# Nanobody side chains at the interface with a DUF6514 family protein

The target was a DUF6514 family protein from Eubacteriales, possibly a single domain of it.

Target sequence: MIRYRAEKRTFQAENATPYESYCLSCERNGTLILQIADLSFSGPSVEQLAEQCNRLGLSPLHLRDVAEDFLAQGLSDGTPL

Starting nanobody, numbered sequentially like the target: QVQLQESGGGLVQAGGSLRLSCAASGSNFSRLRFGWYRQAPGKLRELVAAIDHQGNTPYADSVKGRFTISRDNAKNTVYLQMNSLKAEDTAVYYCNARPSLSLLREHYWGQGTQVTVSS

The predicted pose of the binder on its target:
């Protein structure tokens, strides 16, 4: 059974203090087989993405394509932040 | 390859404000995640603020409510608005970028800009 989950992990640039970010994890029968690490600072956004992947029955072969679409769709071009 | 150029640093009195800018070139700006780090002598670079592709902005506790990070994808520029500056904010400030989806997880750094807060 393929399942997708959001996971919070700690990351660190060299010579710098650590930070937290969210990963999109793919599991087969409870075992991690693939992961897109350090994807977003928003847990809810990655959780929503993981749930969408589960509803669609996403093949692990397409995980990177889905991550690329997530990054492209999240772009707020020209919008002040 | 990403090139980052900081500007806007300088000397300011405590309680004052500065706005740092970071111009980015050499890659797809909208696919980059940015951070501002600061470094005092003899210390690691401290993450002050970061911004991801969706505009989520985590801050260090020491600057929450005083500093604001933002990005302007049309101008390929990241900003750090620093208000209510304190002496302890004195440091070299570095712009940092990382491609949001990269096998190598490379971090790119600017040259740094000095911020000095006097009383």
């Amino acid at each position: 059974m393929i399942r997708y989950r959001a996971e919070k992990r700690t990351f660190q640039a060299e010579n710098a203090t650590p930070y937290e970010s969210y990963c999109l994890s793919c599991e087969r029968n409870g075992t991690l087989i693939l992961q897109i690490a350090d994807l977003s600072f928003s847990g809810p956004s990655v959780e929503q993405l993981a749930e969408q992947c589960n509803r669609l029955g996403l093949s692990p072969l397409h995980l990177r394509d889905v991550a690329e679409d997530f990054l492209a769709q999240g772009l707020s071009d020209g919008t002040p932040l | 390859q990403v090139q980052l150029q900081e500007s806007g640093g300088g000397l300011v009195q405590a309680g004052g404000s500065l706005r740092l800018s970071c111009a980015a070139s050499g890659s797809n700006f909208s696919r980059l995640r940015f951070g501002w780090y600061r470094q005092a002598p003899g210390k690691l670079r401290e993450l002050v603020a970061a911004i991801d592709h969706q505009g989520n902005t985590p801050y260090a506790d020491s600057v929450k409510g005083r500093f604001t990070i933002s990005r302007d994808n049309a101008k390929n520029t990241v900003y750090l608005q620093m208000n209510s500056l304190k002496a302890e904010d004195t440091a070299v400030y570095y712009c940092n970028a990382r491609p949001s989806l990269s096998l190598l997880r490379e971090h790119y750094w600017g040259q740094g800009t000095q911020v000095t807060v006097s009383s």

All structures and binding effects here were computed rather than measured, and may be mistaken.

## Binder loops facing target Leu71 and Asp38

In round 1, Arg31→Val in CDR1 was predicted to be harmless. The arginine had only grazed target Leu75, whereas valine rested against target Leu71, and binder Gln54 gained a hydrogen bond to target Ser40. This brought no net advantage, so the starting design remained the running best.

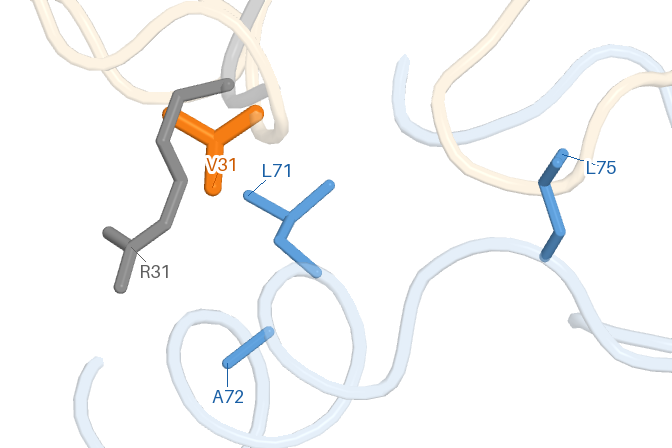
Arg31→Val beside target Leu71, Ala72 and Leu75, with the old side chain gray, the new one orange and target residues blue. The close-ups each come from a single predicted structure, whose polar contacts are dashed; some don't hold up in repeat predictions, and the text doesn't count them.

With Pro58→Thr + Leu101→Val in round 2, the modelled interface deteriorated sharply. Threonine in CDR2 kept proline's contact with target Phe41. In CDR3, leucine had spanned target Arg64, Ala67, Glu68 and Leu71, but the shorter valine reached only Leu71. Binder Gln54 also lost its hydrogen bond to target Ser45. Reduced helix coverage may have contributed, though the pairing left each swap's share unresolved.

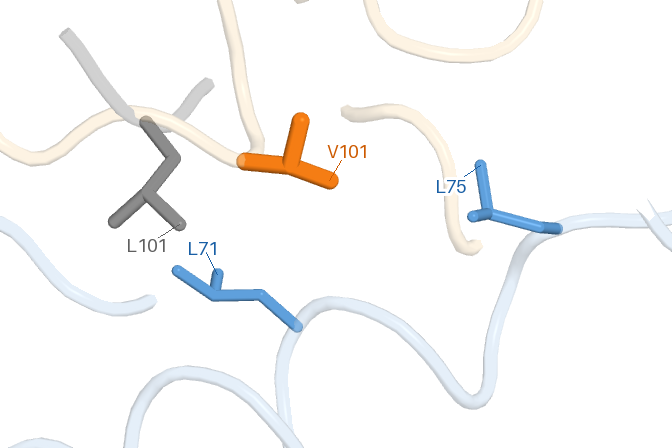
Leu101→Val near target Leu71 and Leu75, with the old binder superposed on the new pose.

Round 3, Arg98→Lys in CDR3, left the modelled interface about as good as before and was not retained. Lysine preserved the salt bridge to target Asp38 but lost the hydrogen bond to its backbone, while binder Arg33 shifted toward target Tyr19. Positive charge may matter more here than arginine's particular shape.

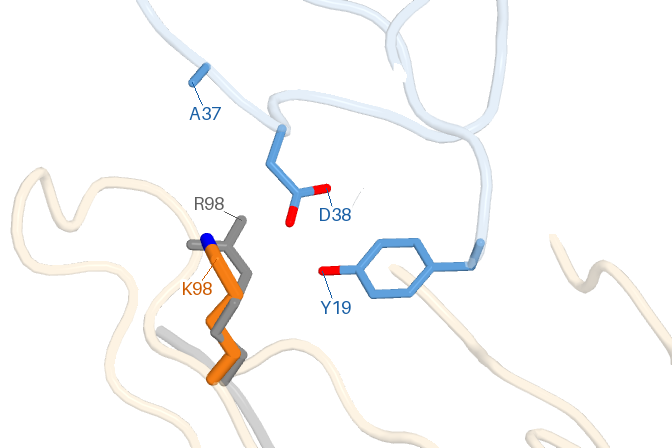
Arg98→Lys with target Tyr19, Ala37 and Asp38.

## CDR2 and the tip of CDR3

Asp52→Glu, in round 4, was predicted to be harmful. Both CDR2 side chains hydrogen-bonded to target Ser40 and the Phe41 backbone. However, binder Leu47 lost its backbone hydrogen bond to target Thr17, and binder His53 left target Phe70. The extra methylene probably preserved the local bonds at the cost of the surrounding fit.

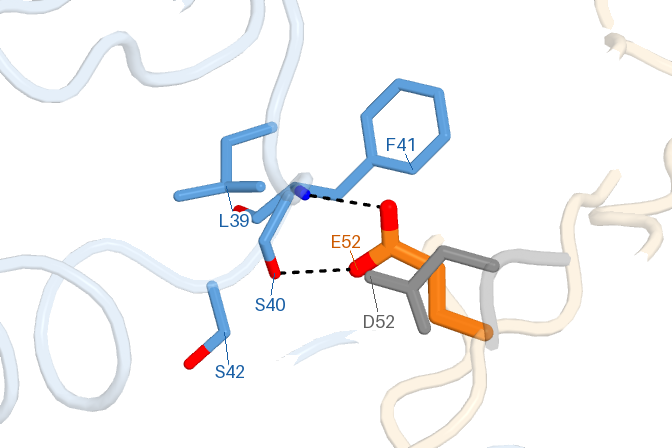
Asp52→Glu with target Leu39, Ser40, Phe41 and Ser42.

The modelled interface deteriorated with Leu101→Lys in round 5. Leucine's packing along the target helix disappeared, and lysine found no stable partner, even with target Glu68 on that helix. A charged tip seems poorly suited to covering Ala67 and Leu71.

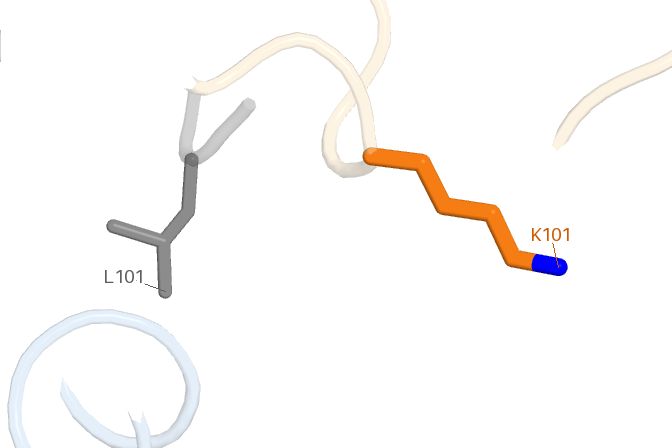
Leu101→Lys, with the old binder superposed on the new pose and no target residue near enough to draw.

Round 6 introduced Leu101→Glu, which was also predicted to be harmful. Glutamate gave up the same packing and placed a negative charge near target Glu68. Repulsion may have added to the penalty, but the setback with either charge pointed to lost nonpolar contact.

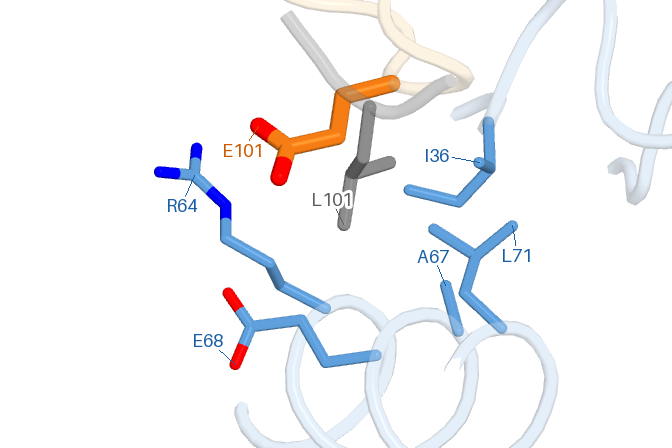
Leu101→Glu with target Ile36, Arg64, Ala67, Glu68 and Leu71.

In round 7, Asn56→His in CDR2 made the modelled interface deteriorate. Both residues lay against target Ser42, so the contacts did not explain the decline.

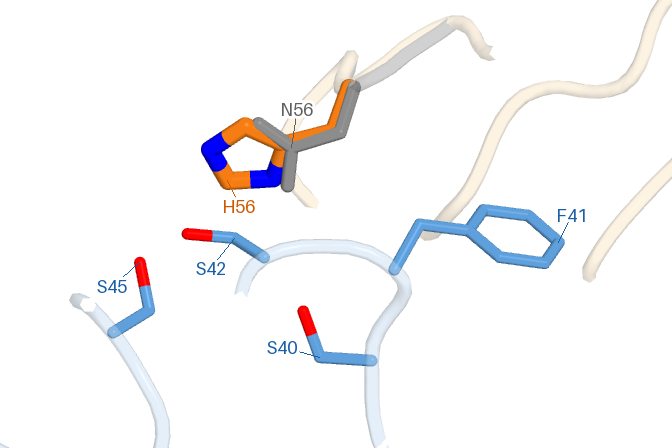
Asn56→His with target Ser40, Phe41, Ser42 and Ser45.

## The target's Tyr19 region, Ser40 loop and helical face

His107→Tyr in CDR3, the round 8 swap, was predicted to be helpful and became the running best. Histidine had touched only target Ala13. Tyrosine kept that contact, extended to target Gln12 and Tyr19, and hydrogen-bonded to Tyr19. Its larger ring and hydroxyl apparently reached both packing surface and a polar partner that histidine had missed.

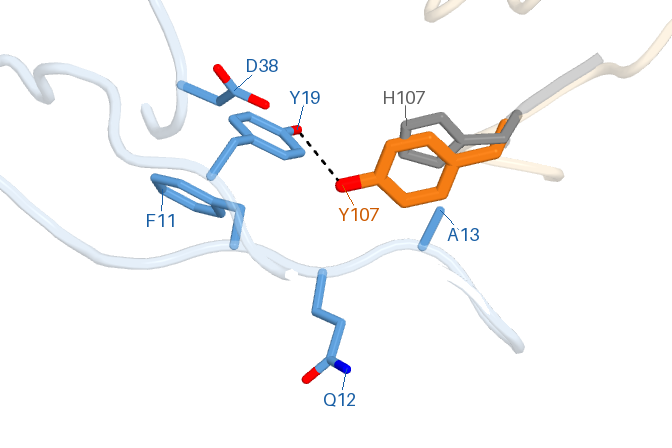
His107→Tyr with target Phe11, Gln12, Ala13, Tyr19 and Asp38.

Round 9, Asp52→Ser, was predicted to be very harmful. The complex could no longer be placed reliably, so no new contacts could be assigned. Serine is uncharged and probably too short to reproduce aspartate's bonds to target Ser40 and Phe41. With the glutamate result, this suggested a need for both a carboxylate and aspartate's reach.

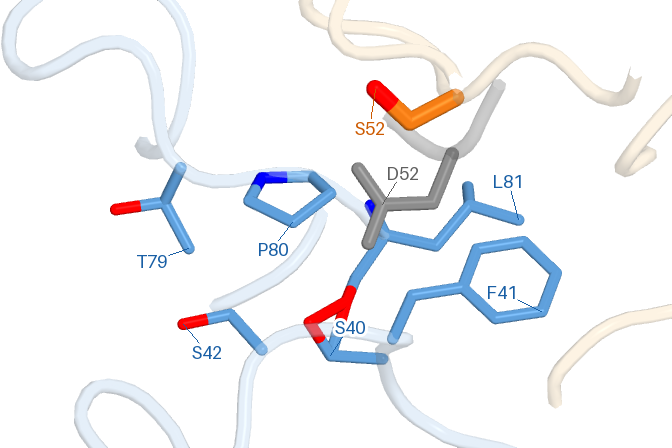
Asp52→Ser with target Ser40, Phe41, Ser42, Thr79, Pro80 and Leu81.

When Pro58→Thr was tested alone in round 10, the modelled interface deteriorated. Threonine still touched target Phe41 and no contact was lost, leaving the cause unclear. A polar hydroxyl may be a poorer neighbor for that aromatic ring than proline's hydrocarbon.

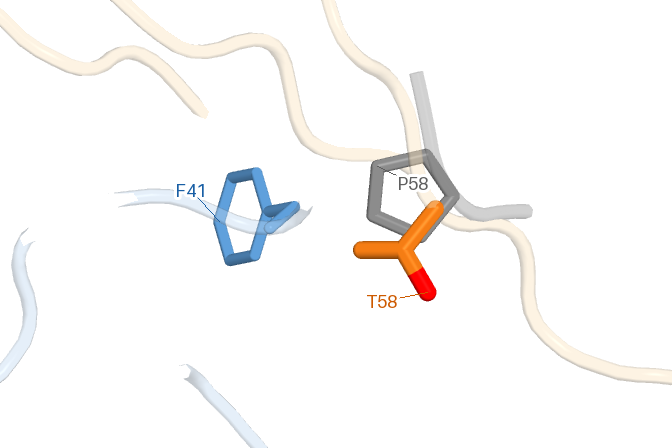
Pro58→Thr beside target Phe41.

Round 11 combined Leu101→Trp + Tyr107→His and was predicted to be strongly harmful. In the running best, Leu101 packed against target Ile36, Ala67, Glu68 and Leu71 and made a backbone hydrogen bond with Arg64. Tryptophan extended to target Leu39 but lost that bond. Histidine surrendered the contacts with target Gln12 and Tyr19. Undoing round 8 probably explained part of the loss, and tryptophan's own effect was not isolated.

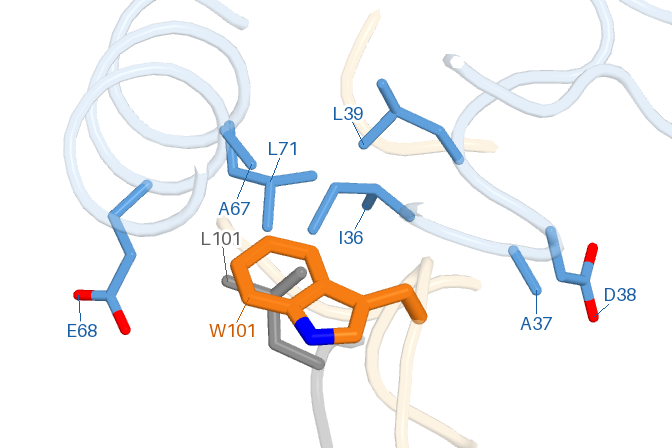
Leu101→Trp with target Ile36, Ala37, Asp38, Leu39, Ala67, Glu68 and Leu71.

Ser30→Trp in CDR1 was predicted to be harmless in round 12 and was not carried forward. Serine had no persistent partner in the running best, whereas tryptophan lay across target Leu71, Ala72 and Leu75. As in round 1, added nonpolar contact near the helix end brought no evident benefit.

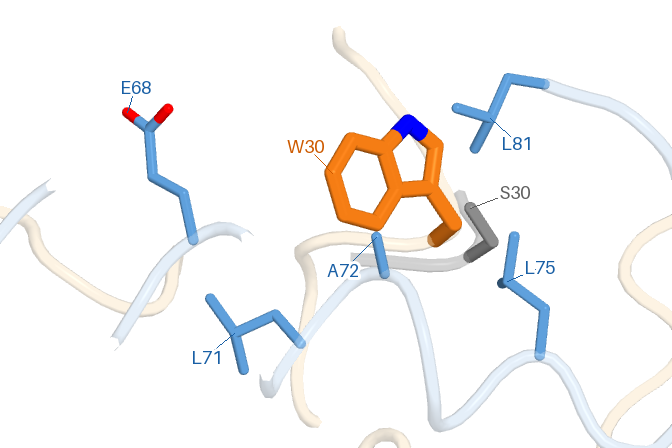
Ser30→Trp with target Glu68, Leu71, Ala72, Leu75 and Leu81.

Round 13 brought Leu101→Phe, and the modelled interface deteriorated. Phenylalanine covered much the same patch but lost the backbone hydrogen bond with target Arg64. Binder Arg33 also stopped bonding to target Ser21, and binder Tyr107 left target Gln12. Hydrophobicity alone seemed insufficient, perhaps because a flat ring fits less well than leucine's branched chain.

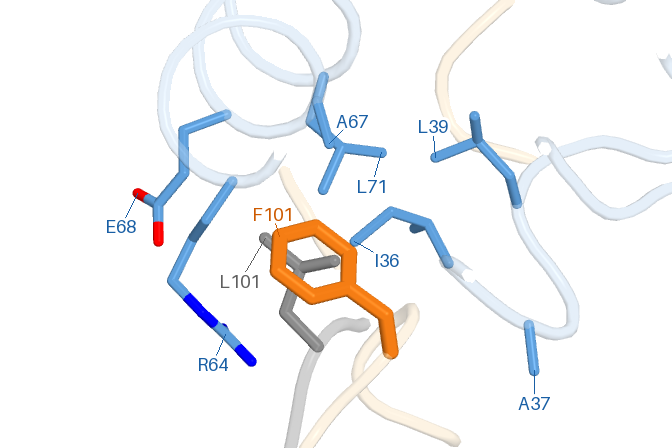
Leu101→Phe with target Ile36, Ala37, Leu39, Arg64, Ala67, Glu68 and Leu71.

## The surface around target Phe41

The modelled interface improved with Pro58→Ile + Ser100→Pro in round 14, and both swaps entered the running best. Isoleucine kept the contact with target Phe41 and also reached target Tyr19, offering a nonpolar surface to both rings. Pro100 touched target Leu71 as serine had, and may have stiffened CDR3. The gain came although binder Arg33 lost its bond to target Ser21 and binder Tyr107 left target Gln12. Neither swap could be credited individually.

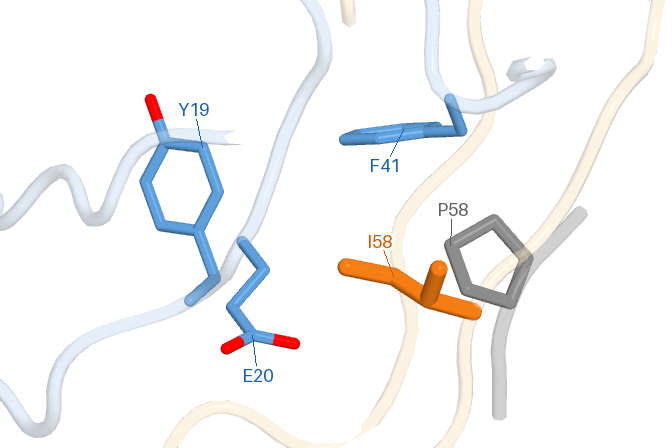
Pro58→Ile with target Tyr19, Glu20 and Phe41.

In round 15, Arg33→Thr in CDR1 was predicted to be helpful and joined the running best. Threonine retained the packing on target Phe41 but gave up a salt bridge to target Asp38 and a hydrogen bond to its backbone. Binder Arg98, which also paired with Asp38, gained a hydrogen bond to target Tyr19. Removing a bulky, like-charged neighbor may have let Arg98 settle better.

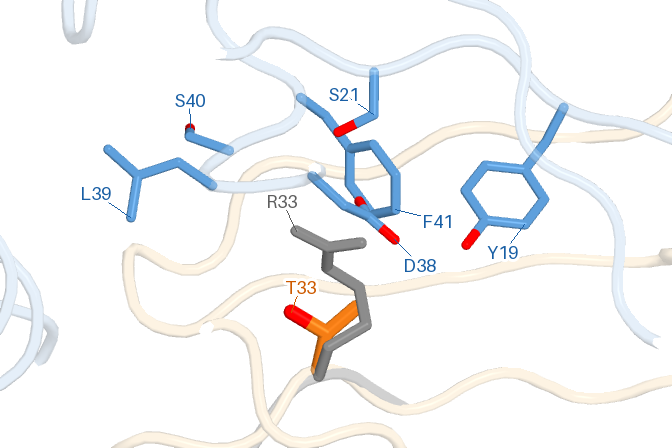
Arg33→Thr with target Tyr19, Ser21, Asp38, Leu39, Ser40 and Phe41.

Thr33→Ile + Gln54→Val, in round 16, was predicted to be harmful. Isoleucine touched target Phe41 just as threonine had. In CDR2, valine exchanged glutamine's hydrogen bond to target Ser45 and packing on Phe70 for a contact with target Gln73. Losing that long polar side chain was a plausible cause, although the swaps were not separated.

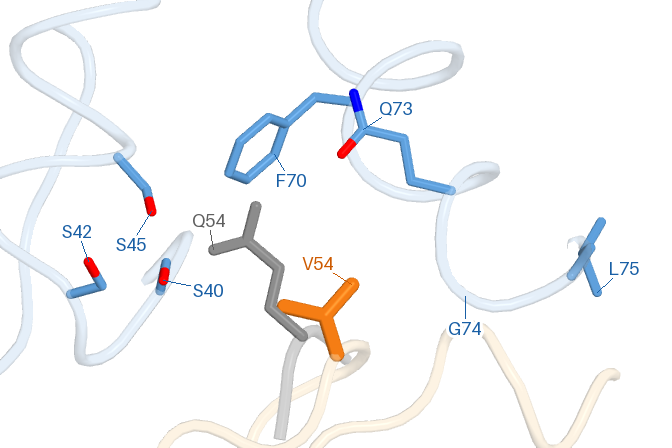
Gln54→Val with target Ser40, Ser42, Ser45, Phe70, Gln73, Gly74 and Leu75.

With Ala50→Met + Asp52→Gly in round 17, the modelled interface deteriorated severely, and no dependable binding arrangement emerged. Both original CDR2 residues had lain against target Phe41. Glycine removed the carboxylate that bonded to the target loop, echoing round 9, and methionine may have crowded the ring, though its separate effect was unknown.

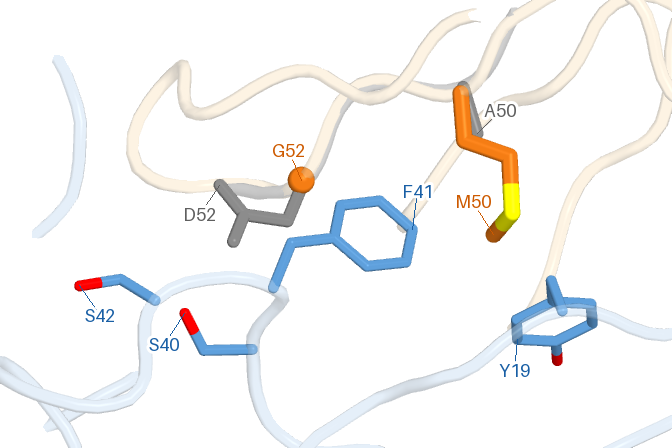
Ala50→Met + Asp52→Gly, superposed on the earlier design's pose, with target Tyr19, Ser40, Phe41 and Ser42.

## What the target wants from a binder

The best design came from round 15 and carried Arg33→Thr + Pro58→Ile + Ser100→Pro + His107→Tyr. It was predicted to be far better than the start, with a confidently modelled interface.

Final sequence: QVQLQESGGGLVQAGGSLRLSCAASGSNFSRLTFGWYRQAPGKLRELVAAIDHQGNTIYADSVKGRFTISRDNAKNTVYLQMNSLKAEDTAVYYCNARPPLSLLREYYWGQGTQVTVSS

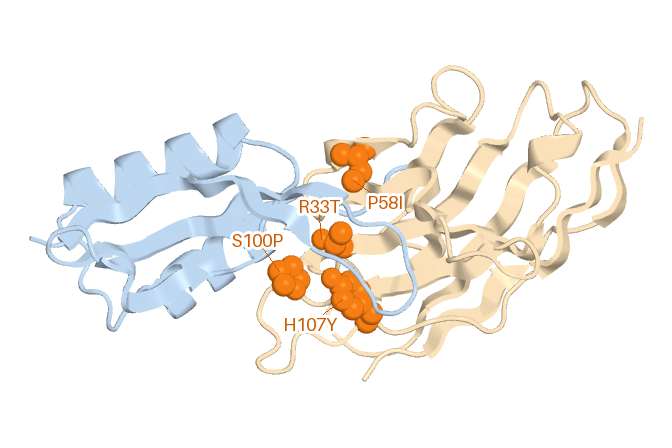
The final complex, with the target pale blue, the binder pale orange and side chains that differ from the start as orange spheres.

The predictions favored binder Asp52 as the anchor on target Ser40 and Phe41, with Thr33, Ala50 and Ile58 packed around the Phe41 ring. They favored leucine at binder position 101 against target Ile36 and the helix bearing Leu71, and tyrosine at 107 to pack against and hydrogen-bond with target Tyr19. Binder position 98 accepted either arginine or lysine opposite target Asp38, while arginine at 33 was better replaced.

Support for binder Ile58, Pro100 and the polar Gln54 came only from paired swaps. Binder framework residues Arg45 and Leu47 made backbone hydrogen bonds to the target's Asn15–Thr17 loop but were never varied.

The predictions argued against lengthening or shortening binder Asp52, against charged or aromatic residues at 101, and against histidine at 56 or threonine at 58. Extra nonpolar contact from binder positions 30 and 31 was tolerated but offered no predicted gain.